# Designing a minibinder against a histidine kinase

The target is a histidine kinase from the Terrabacteria group, possibly just one domain of it.

Target sequence: MKVRVETIADLNETEIVVRCPERDEEVERVVSALGFFEKAVMARKDGRTFRIPPADIYYFEAVDDKTYVCLRKDVCETTMRLYEIESLFRGSTFLRVNRNTIVDAAKIRSFKSALNGRMEARLENGEAIEISRAYVSALKLMLGGRGK

Starting binder sequence: NLEFSFKYKNERDLLESLDKILQEVIEELEEMIKSGDEEEKREAKELAREAKQAKKKVKKLLASPNVSEQDVQQVKLQAIIIMLDLAILMAKQ

Predicted complex (target, then binder):
Amino acid sequence: MKVRVETIADLNETEIVVRCPERDEEVERVVSALGFFEKAVMARKDGRTFRIPPADIYYFEAVDDKTYVCLRKDVCETTMRLYEIESLFRGSTFLRVNRNTIVDAAKIRSFKSALNGRMEARLENGEAIEISRAYVSALKLMLGGRGK
Amino acid sequence: NLEFSFKYKNERDLLESLDKILQEVIEELEEMIKSGDEEEKREAKELAREAKQAKKKVKKLLASPNVSEQDVQQVKLQAIIIMLDLAILMAKQ
């Protein structure tokens, strides 16, 4: 594998380009390692792979063994599982709020009560996320809550 | 019955909103301490302690000339956890 660095004076940000004849497991491991190093999520949409900064992510949602990365207006797919996402973002504003959802608490605009002890979090893009009563204790453990 | 809204014009407005929200949470918990059974009183006292600690952090950040975005988001997260706990306590009634 060759590594080349080019200095281009008019770039607004550093780019990493992986040129490969085929997108095999070795290439996927390199791409994943770059995302982990930069604390970013690699996600796919329409056959293209994007590096998604954590600040752009509103929530992750697991549906039928797939994990979706939900942005302000877009949805992408990641190969990361929710437990891997929790590990990557430990100590951050990302919270697991029900069995299938990890939300960025920095994106929460409001809370309100819902039926049966559930809560609704309204996000800054207008979306609503259900917060399961059963997950409150787990959230406290992950964030150094009451048990510490 | 619970609804909280965060202001988000700038970090100072968010901190001021958190200070008000935490004060409301503390007042609600103090009412529960006066009227709850022994288990509810214990839980409400612990949560009130957590809310007062969070409010103290918010006041320190409001007094500071140099406030990082990370510190502000961490205290917002702490406040969210406290409000979730309050909602659970209120649902037990």

Every structure and outcome here is a computed prediction, with no binding measured.

## Round 1: alanine in place of Ser5, proline in place of Glu46, phenylalanine in place of Leu84

These binder residues sit in strand 1, helix 2 and helix 3, respectively. The starting design is our template, the version to beat, and it docks too uncertainly to assign contacts. Predicted binding is essentially unchanged, and the docking stays uncertain.

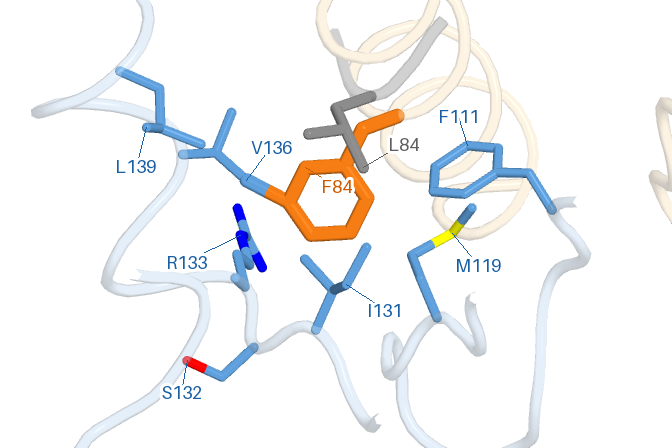
Phenylalanine in place of Leu84 near target Phe111, Met119 and Val136, with the old side chain gray, the new one orange and target residues blue. Throughout, dashed lines are the polar contacts of just the one model drawn; the text goes by what most predictions agree on, which may be fewer bonds.

## Round 2: tyrosine in place of Phe4, methionine in place of Phe6, asparagine in place of Gln73

The phenylalanines belong to strand 1 and the glutamine to helix 3, all without known partners. The swaps leave predicted binding about the same, with no reliable placement.

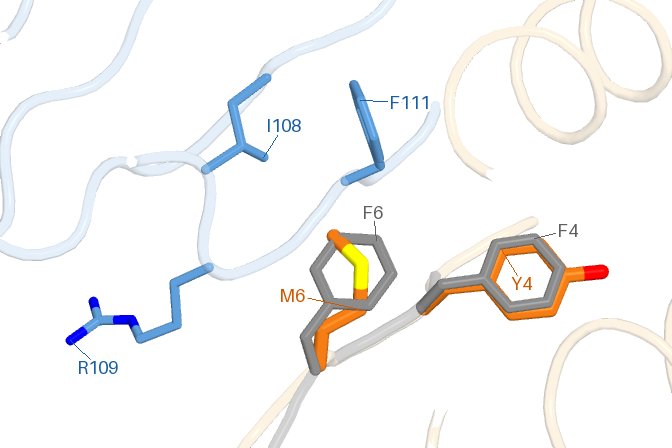
Tyrosine in place of Phe4 and methionine in place of Phe6, with target Ile108, Arg109 and Phe111.

## Round 3: serine in place of Asn1, proline in place of Tyr8, isoleucine in place of Leu84

Two loop residues change alongside one in helix 3, their contacts still undefined. Again predicted binding is practically unchanged, and no clear interface emerges.

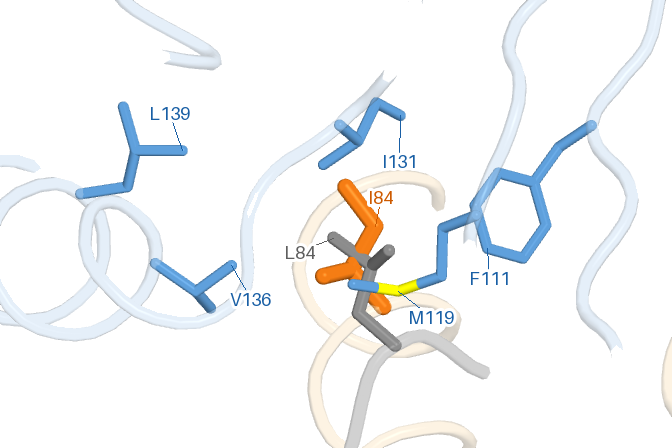
Isoleucine in place of Leu84, with target Phe111, Ile131 and Val136.

## Round 4: leucine in place of Lys76, methionine in place of Ile81, aspartate in place of Lys92

All three lie in helix 3, with no established contacts. Predicted binding holds roughly level. Removing these positive charges does not settle the binder onto the target.

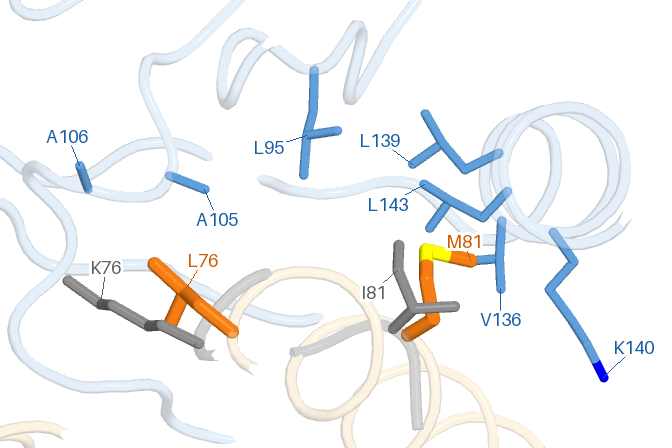
Methionine in place of Ile81 and leucine in place of Lys76, with target Leu95, Ala106 and Leu139.

## Round 5: glutamine in place of Glu3, arginine in place of Lys76, isoleucine in place of Leu77

One swap falls in strand 1 and two in helix 3, where partners remain unknown. Predicted binding is reduced. Neither design docks convincingly, so contacts cannot explain why.

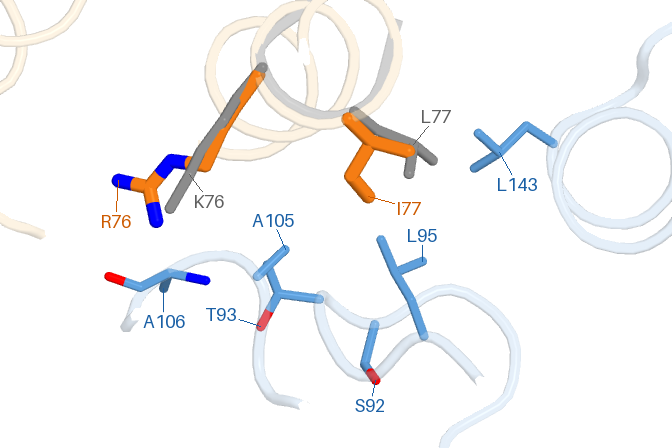
Arginine in place of Lys76 and isoleucine in place of Leu77 near target Thr93, Leu95 and Ala106, with the old binder overlaid on the new pose.

## Round 6: proline in place of Leu77

This helix 3 leucine, still without assigned contacts, now changes alone. The swap reduces predicted binding. Placement remains uncertain, but proline lacks a backbone NH and may disrupt the helix.

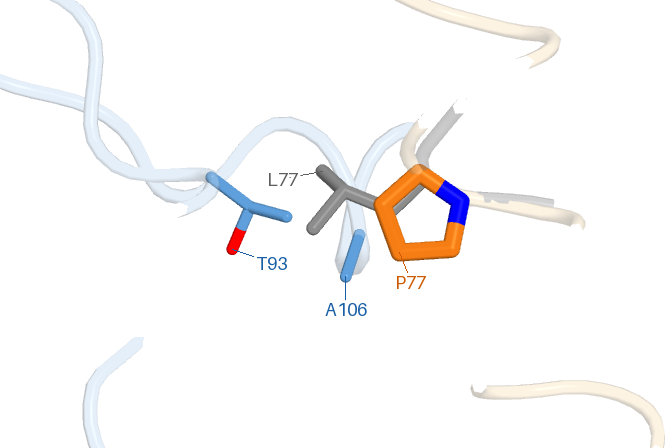
Proline in place of Leu77 near target Thr93 and Ala106, with the old binder overlaid on the new pose.

## Round 7: aspartate in place of Gln73, phenylalanine in place of Leu86, glycine in place of Ala87

These helix 3 residues also lack defined partners. Predicted binding is about unchanged and the docking unresolved, so the starting design remains the template.

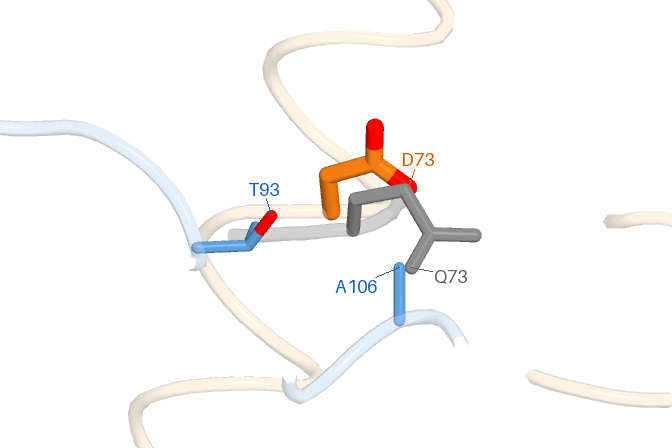
Aspartate in place of Gln73, with target Thr93 and Ala106.

## Round 8: proline in place of Tyr8, leucine in place of Asp85, aspartate in place of Lys92

Tyr8 is in a loop and the others in helix 3, none with known contacts. Predicted binding is improved, and this design becomes the template.

An interface now appears. Binder Leu85 rests against target Lys140, Asp92 forms a salt bridge with target Arg133, and Pro8 makes no lasting contact. Leucine may suit the hydrocarbon stem of Lys140, while aspartate complements arginine's charge. Pro8 and Asp92 each appeared earlier without a gain, which points toward Leu85 or the combination, though no swap is isolated.

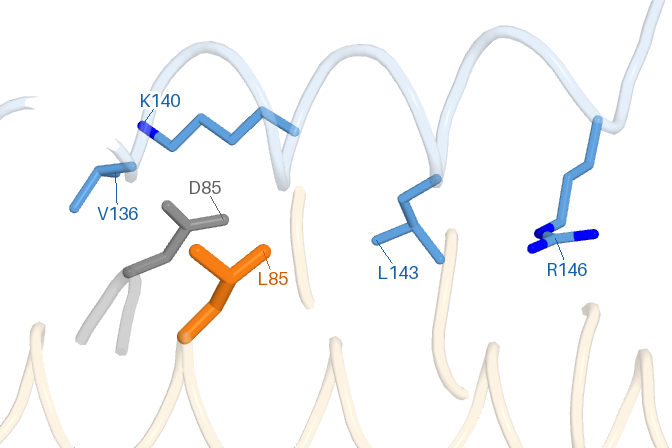
Leucine in place of Asp85, with target Val136, Lys140 and Leu143.

## Round 9: lysine in place of Leu77

In the template, this helix 3 leucine lies against target Thr93 and Leu95. Predicted binding is greatly improved, making this the new template.

Lys77 keeps those contacts, reaches target Ala105 and hydrogen-bonds to the backbone of target Ser92. Its long stem probably does leucine's job while its amine satisfies a backbone carbonyl. Elsewhere, binder Leu2 gains a hydrogen bond to target Ser113, Phe6 meets target Arg109, and Glu46 pairs with target Lys140, although Leu84 loses target Leu139.

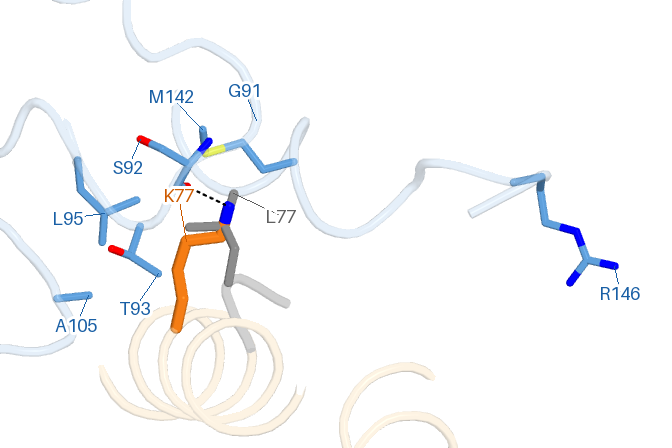
Lysine in place of Leu77, with target Ser92, Thr93, Leu95 and Ala105.

## Round 10: phenylalanine in place of Ile88

Ile88, in helix 3, nestles against target Met119, Arg133 and Val136. With the swap, predicted binding is sharply reduced.

Phe88 adds target Ile131, but the binder shifts, and its Leu2 and Phe4 lose their backbone hydrogen bonds to target Ser113 and Phe111. The ring seems too bulky to fit while the strand stays paired.

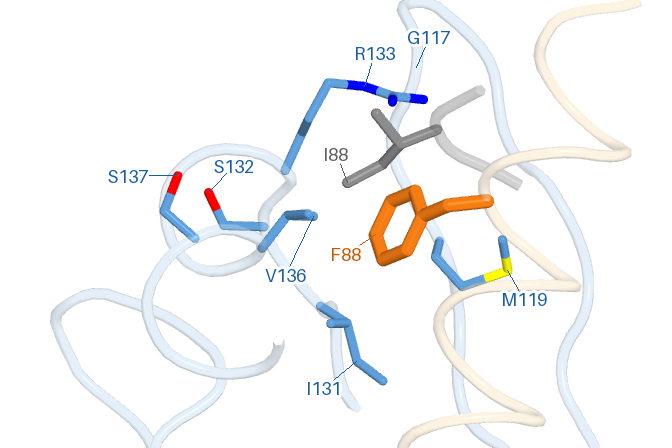
Phenylalanine in place of Ile88, with target Met119, Ile131, Arg133 and Val136.

## Round 11: glutamate in place of Lys77

Binder Lys77 bonds to the backbone of target Ser92 and touches Thr93, Leu95 and Ala105. Reversing its charge strongly reduces predicted binding, and the binder no longer docks reliably. Glutamate cannot donate that hydrogen bond and probably offers less nonpolar packing than lysine or leucine.

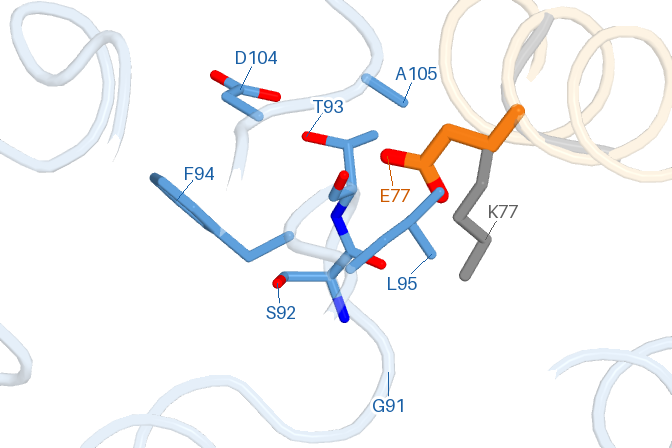
Glutamate in place of Lys77 near target Ser92, Thr93 and Leu95, with the variant overlaid on the earlier pose.

## Round 12: tryptophan in place of Gln53, leucine in place of Gln73, lysine in place of Ala91

Gln53, in helix 2, has no persistent partner. In helix 3, Gln73 leans on target Ala106 and Ala91 grazes target Gly117 and Arg133. Predicted binding is much reduced.

Trp53 only brushes target Arg146, Leu73 skims target Thr93 and Ala106, and Lys91 meets target Gly117. Binder Leu2, Glu46 and Lys76 each lose a polar interaction. The new side chains may unsettle the fit, but none can be blamed individually.

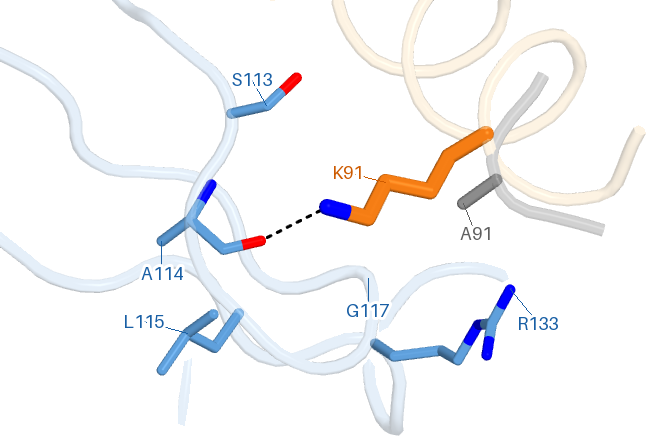
Lysine in place of Ala91, with target Gly117 and Arg133.

## Round 13: methionine in place of Leu2, alanine in place of Lys76, asparagine in place of Asp92

Leu2, in strand 1, pairs with target Ser113. In helix 3, Lys76 touches target Ala106 and bonds to the backbone of Ala105, Ala106 and Ile108, while Asp92 bridges to target Arg133. Together the swaps cut predicted binding severely.

No dependable placement remains. Alanine gives up most of a side chain and asparagine cannot form a salt bridge, so several losses may add up.

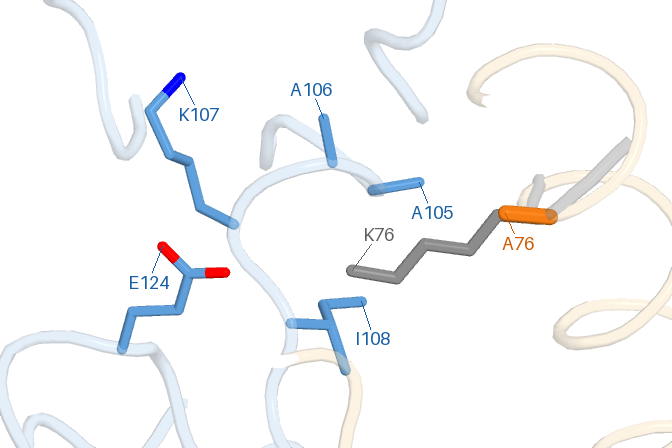
Alanine in place of Lys76 near target Ala105, Ala106 and Ile108, with the variant overlaid on the earlier pose.

## Round 14: lysine in place of Phe4

This strand 1 residue meets target Phe111 through both packing and backbone hydrogen bonding. Predicted binding is greatly reduced, and the docking becomes uncertain. Lysine could make the same backbone bond, so the ring probably matters, whether for covering Phe111 or supporting the binder's fold.

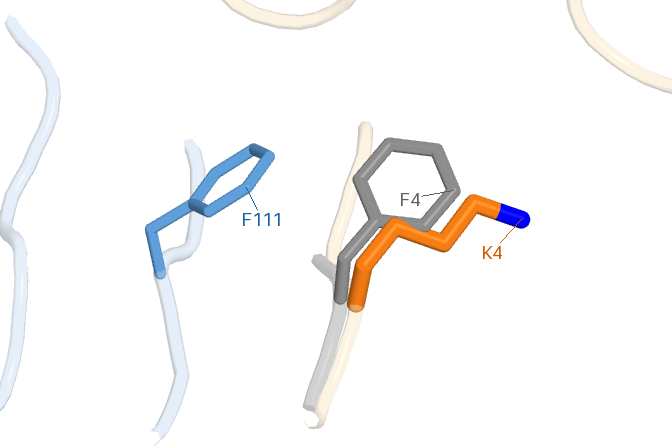
Lysine in place of Phe4, with target Phe111.

## Round 15: alanine in place of Glu50, asparagine in place of Lys57, glutamine in place of Ile81

In helix 2, Glu50 touches target Leu143 and Lys57 has no regular partner. Ile81, in helix 3, sits among target Leu95, Leu139, Met142 and Leu143. The result is reduced predicted binding.

Ala50 scarcely reaches Leu143, Asn57 stays free, and Gln81 keeps only Leu95 and Leu139. Binder Glu43 takes over the Lys140 salt bridge from Glu46. Thinner coverage of this hydrophobic patch is a plausible cause, though the swaps are not separated.

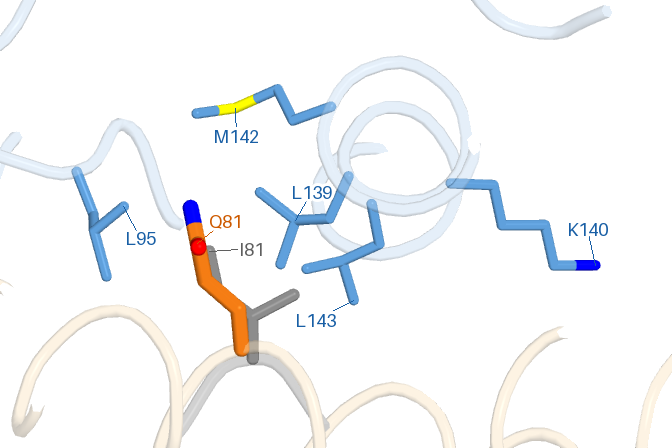
Glutamine in place of Ile81, with target Leu95, Leu139, Met142 and Leu143.

## Round 16: serine in place of Glu46, leucine in place of Lys76, methionine in place of Leu84

Glu46, in helix 2, pairs with target Lys140. In helix 3, Lys76 bonds to the target backbone around Ala106, and Leu84 contacts target Phe111, Ile131 and Val136. Predicted binding is improved, and all three swaps enter the template.

Ser46 loses the salt bridge, Leu76 keeps only the packing against Ala106, and Met84 retains leucine's partners. Binder Phe4 and Ser5 now reach target Ser110, and Ala87 reaches target Met119. Flexible methionine may let the surfaces settle closer, but the credit is shared. The lost polar bonds appear dispensable in this combination.

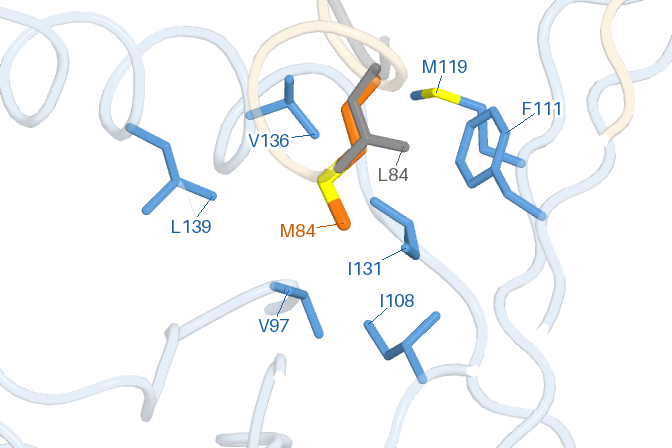
Methionine in place of Leu84, with target Phe111, Ile131 and Val136.

## Round 17: phenylalanine in place of Ile88

Ile88 still contacts target Met119, Arg133 and Val136, now with Met84 one turn away. The swap reduces predicted binding, though less than in round 10.

Phe88 adds target Ile131 and Ser132, but binder Leu2 again loses its bonds to target Ser113. In both templates, extra bulk here seems to cost strand pairing.

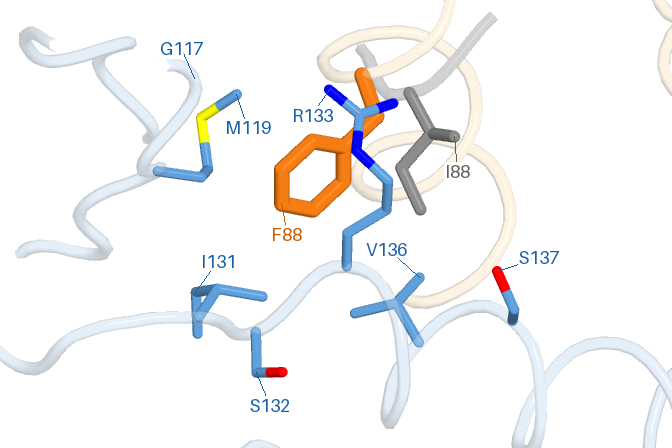
Phenylalanine in place of Ile88, with target Met119, Ile131, Ser132 and Arg133.

## The resulting design

The round 16 design is best overall, with a confidently modelled interface and predicted binding far above the start. It carries Pro8, Ser46, Leu76, Lys77, Met84, Leu85 and Asp92.

Final binder sequence: NLEFSFKPKNERDLLESLDKILQEVIEELEEMIKSGDEEEKREAKSLAREAKQAKKKVKKLLASPNVSEQDVQQVLKQAIIIMMLLAILMADQ

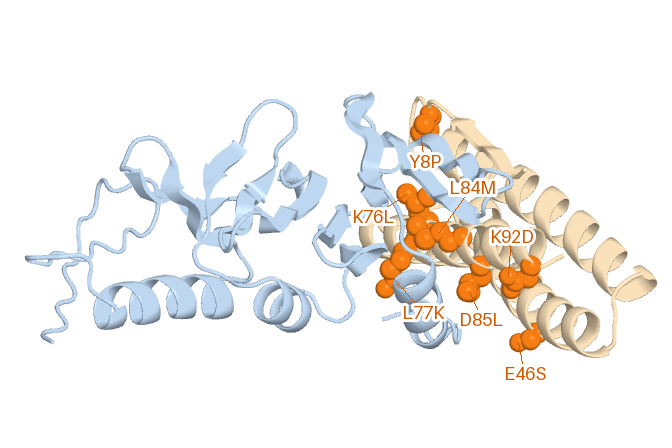
The whole final complex, with the target pale blue, the binder pale orange and side chains that differ from the start as orange spheres.

## What this target wants

The predictions favor a strand and a helix working together. Binder Leu2, Phe4 and Phe6 pair through their backbones with target Ser113, Phe111 and Arg109, and position 4 prefers phenylalanine to lysine.

Along helix 3, they favor nonpolar side chains: Ile81 on the patch around target Leu95 and Leu143, Met84 against target Phe111, Leu85 by target Val136 and Lys140, and Ile88 against target Met119. The clearest single gain is Lys77, which combines packing with a hydrogen bond to the backbone of target Ser92. Asp92 opposite target Arg133 and Leu76 against target Ala106 also fit, though neither is tested alone.

The predictions argue against glutamate or proline at 77, phenylalanine at 88 and, less certainly, a polar residue at 81. Above all, they disfavor added packing that comes at the expense of strand pairing.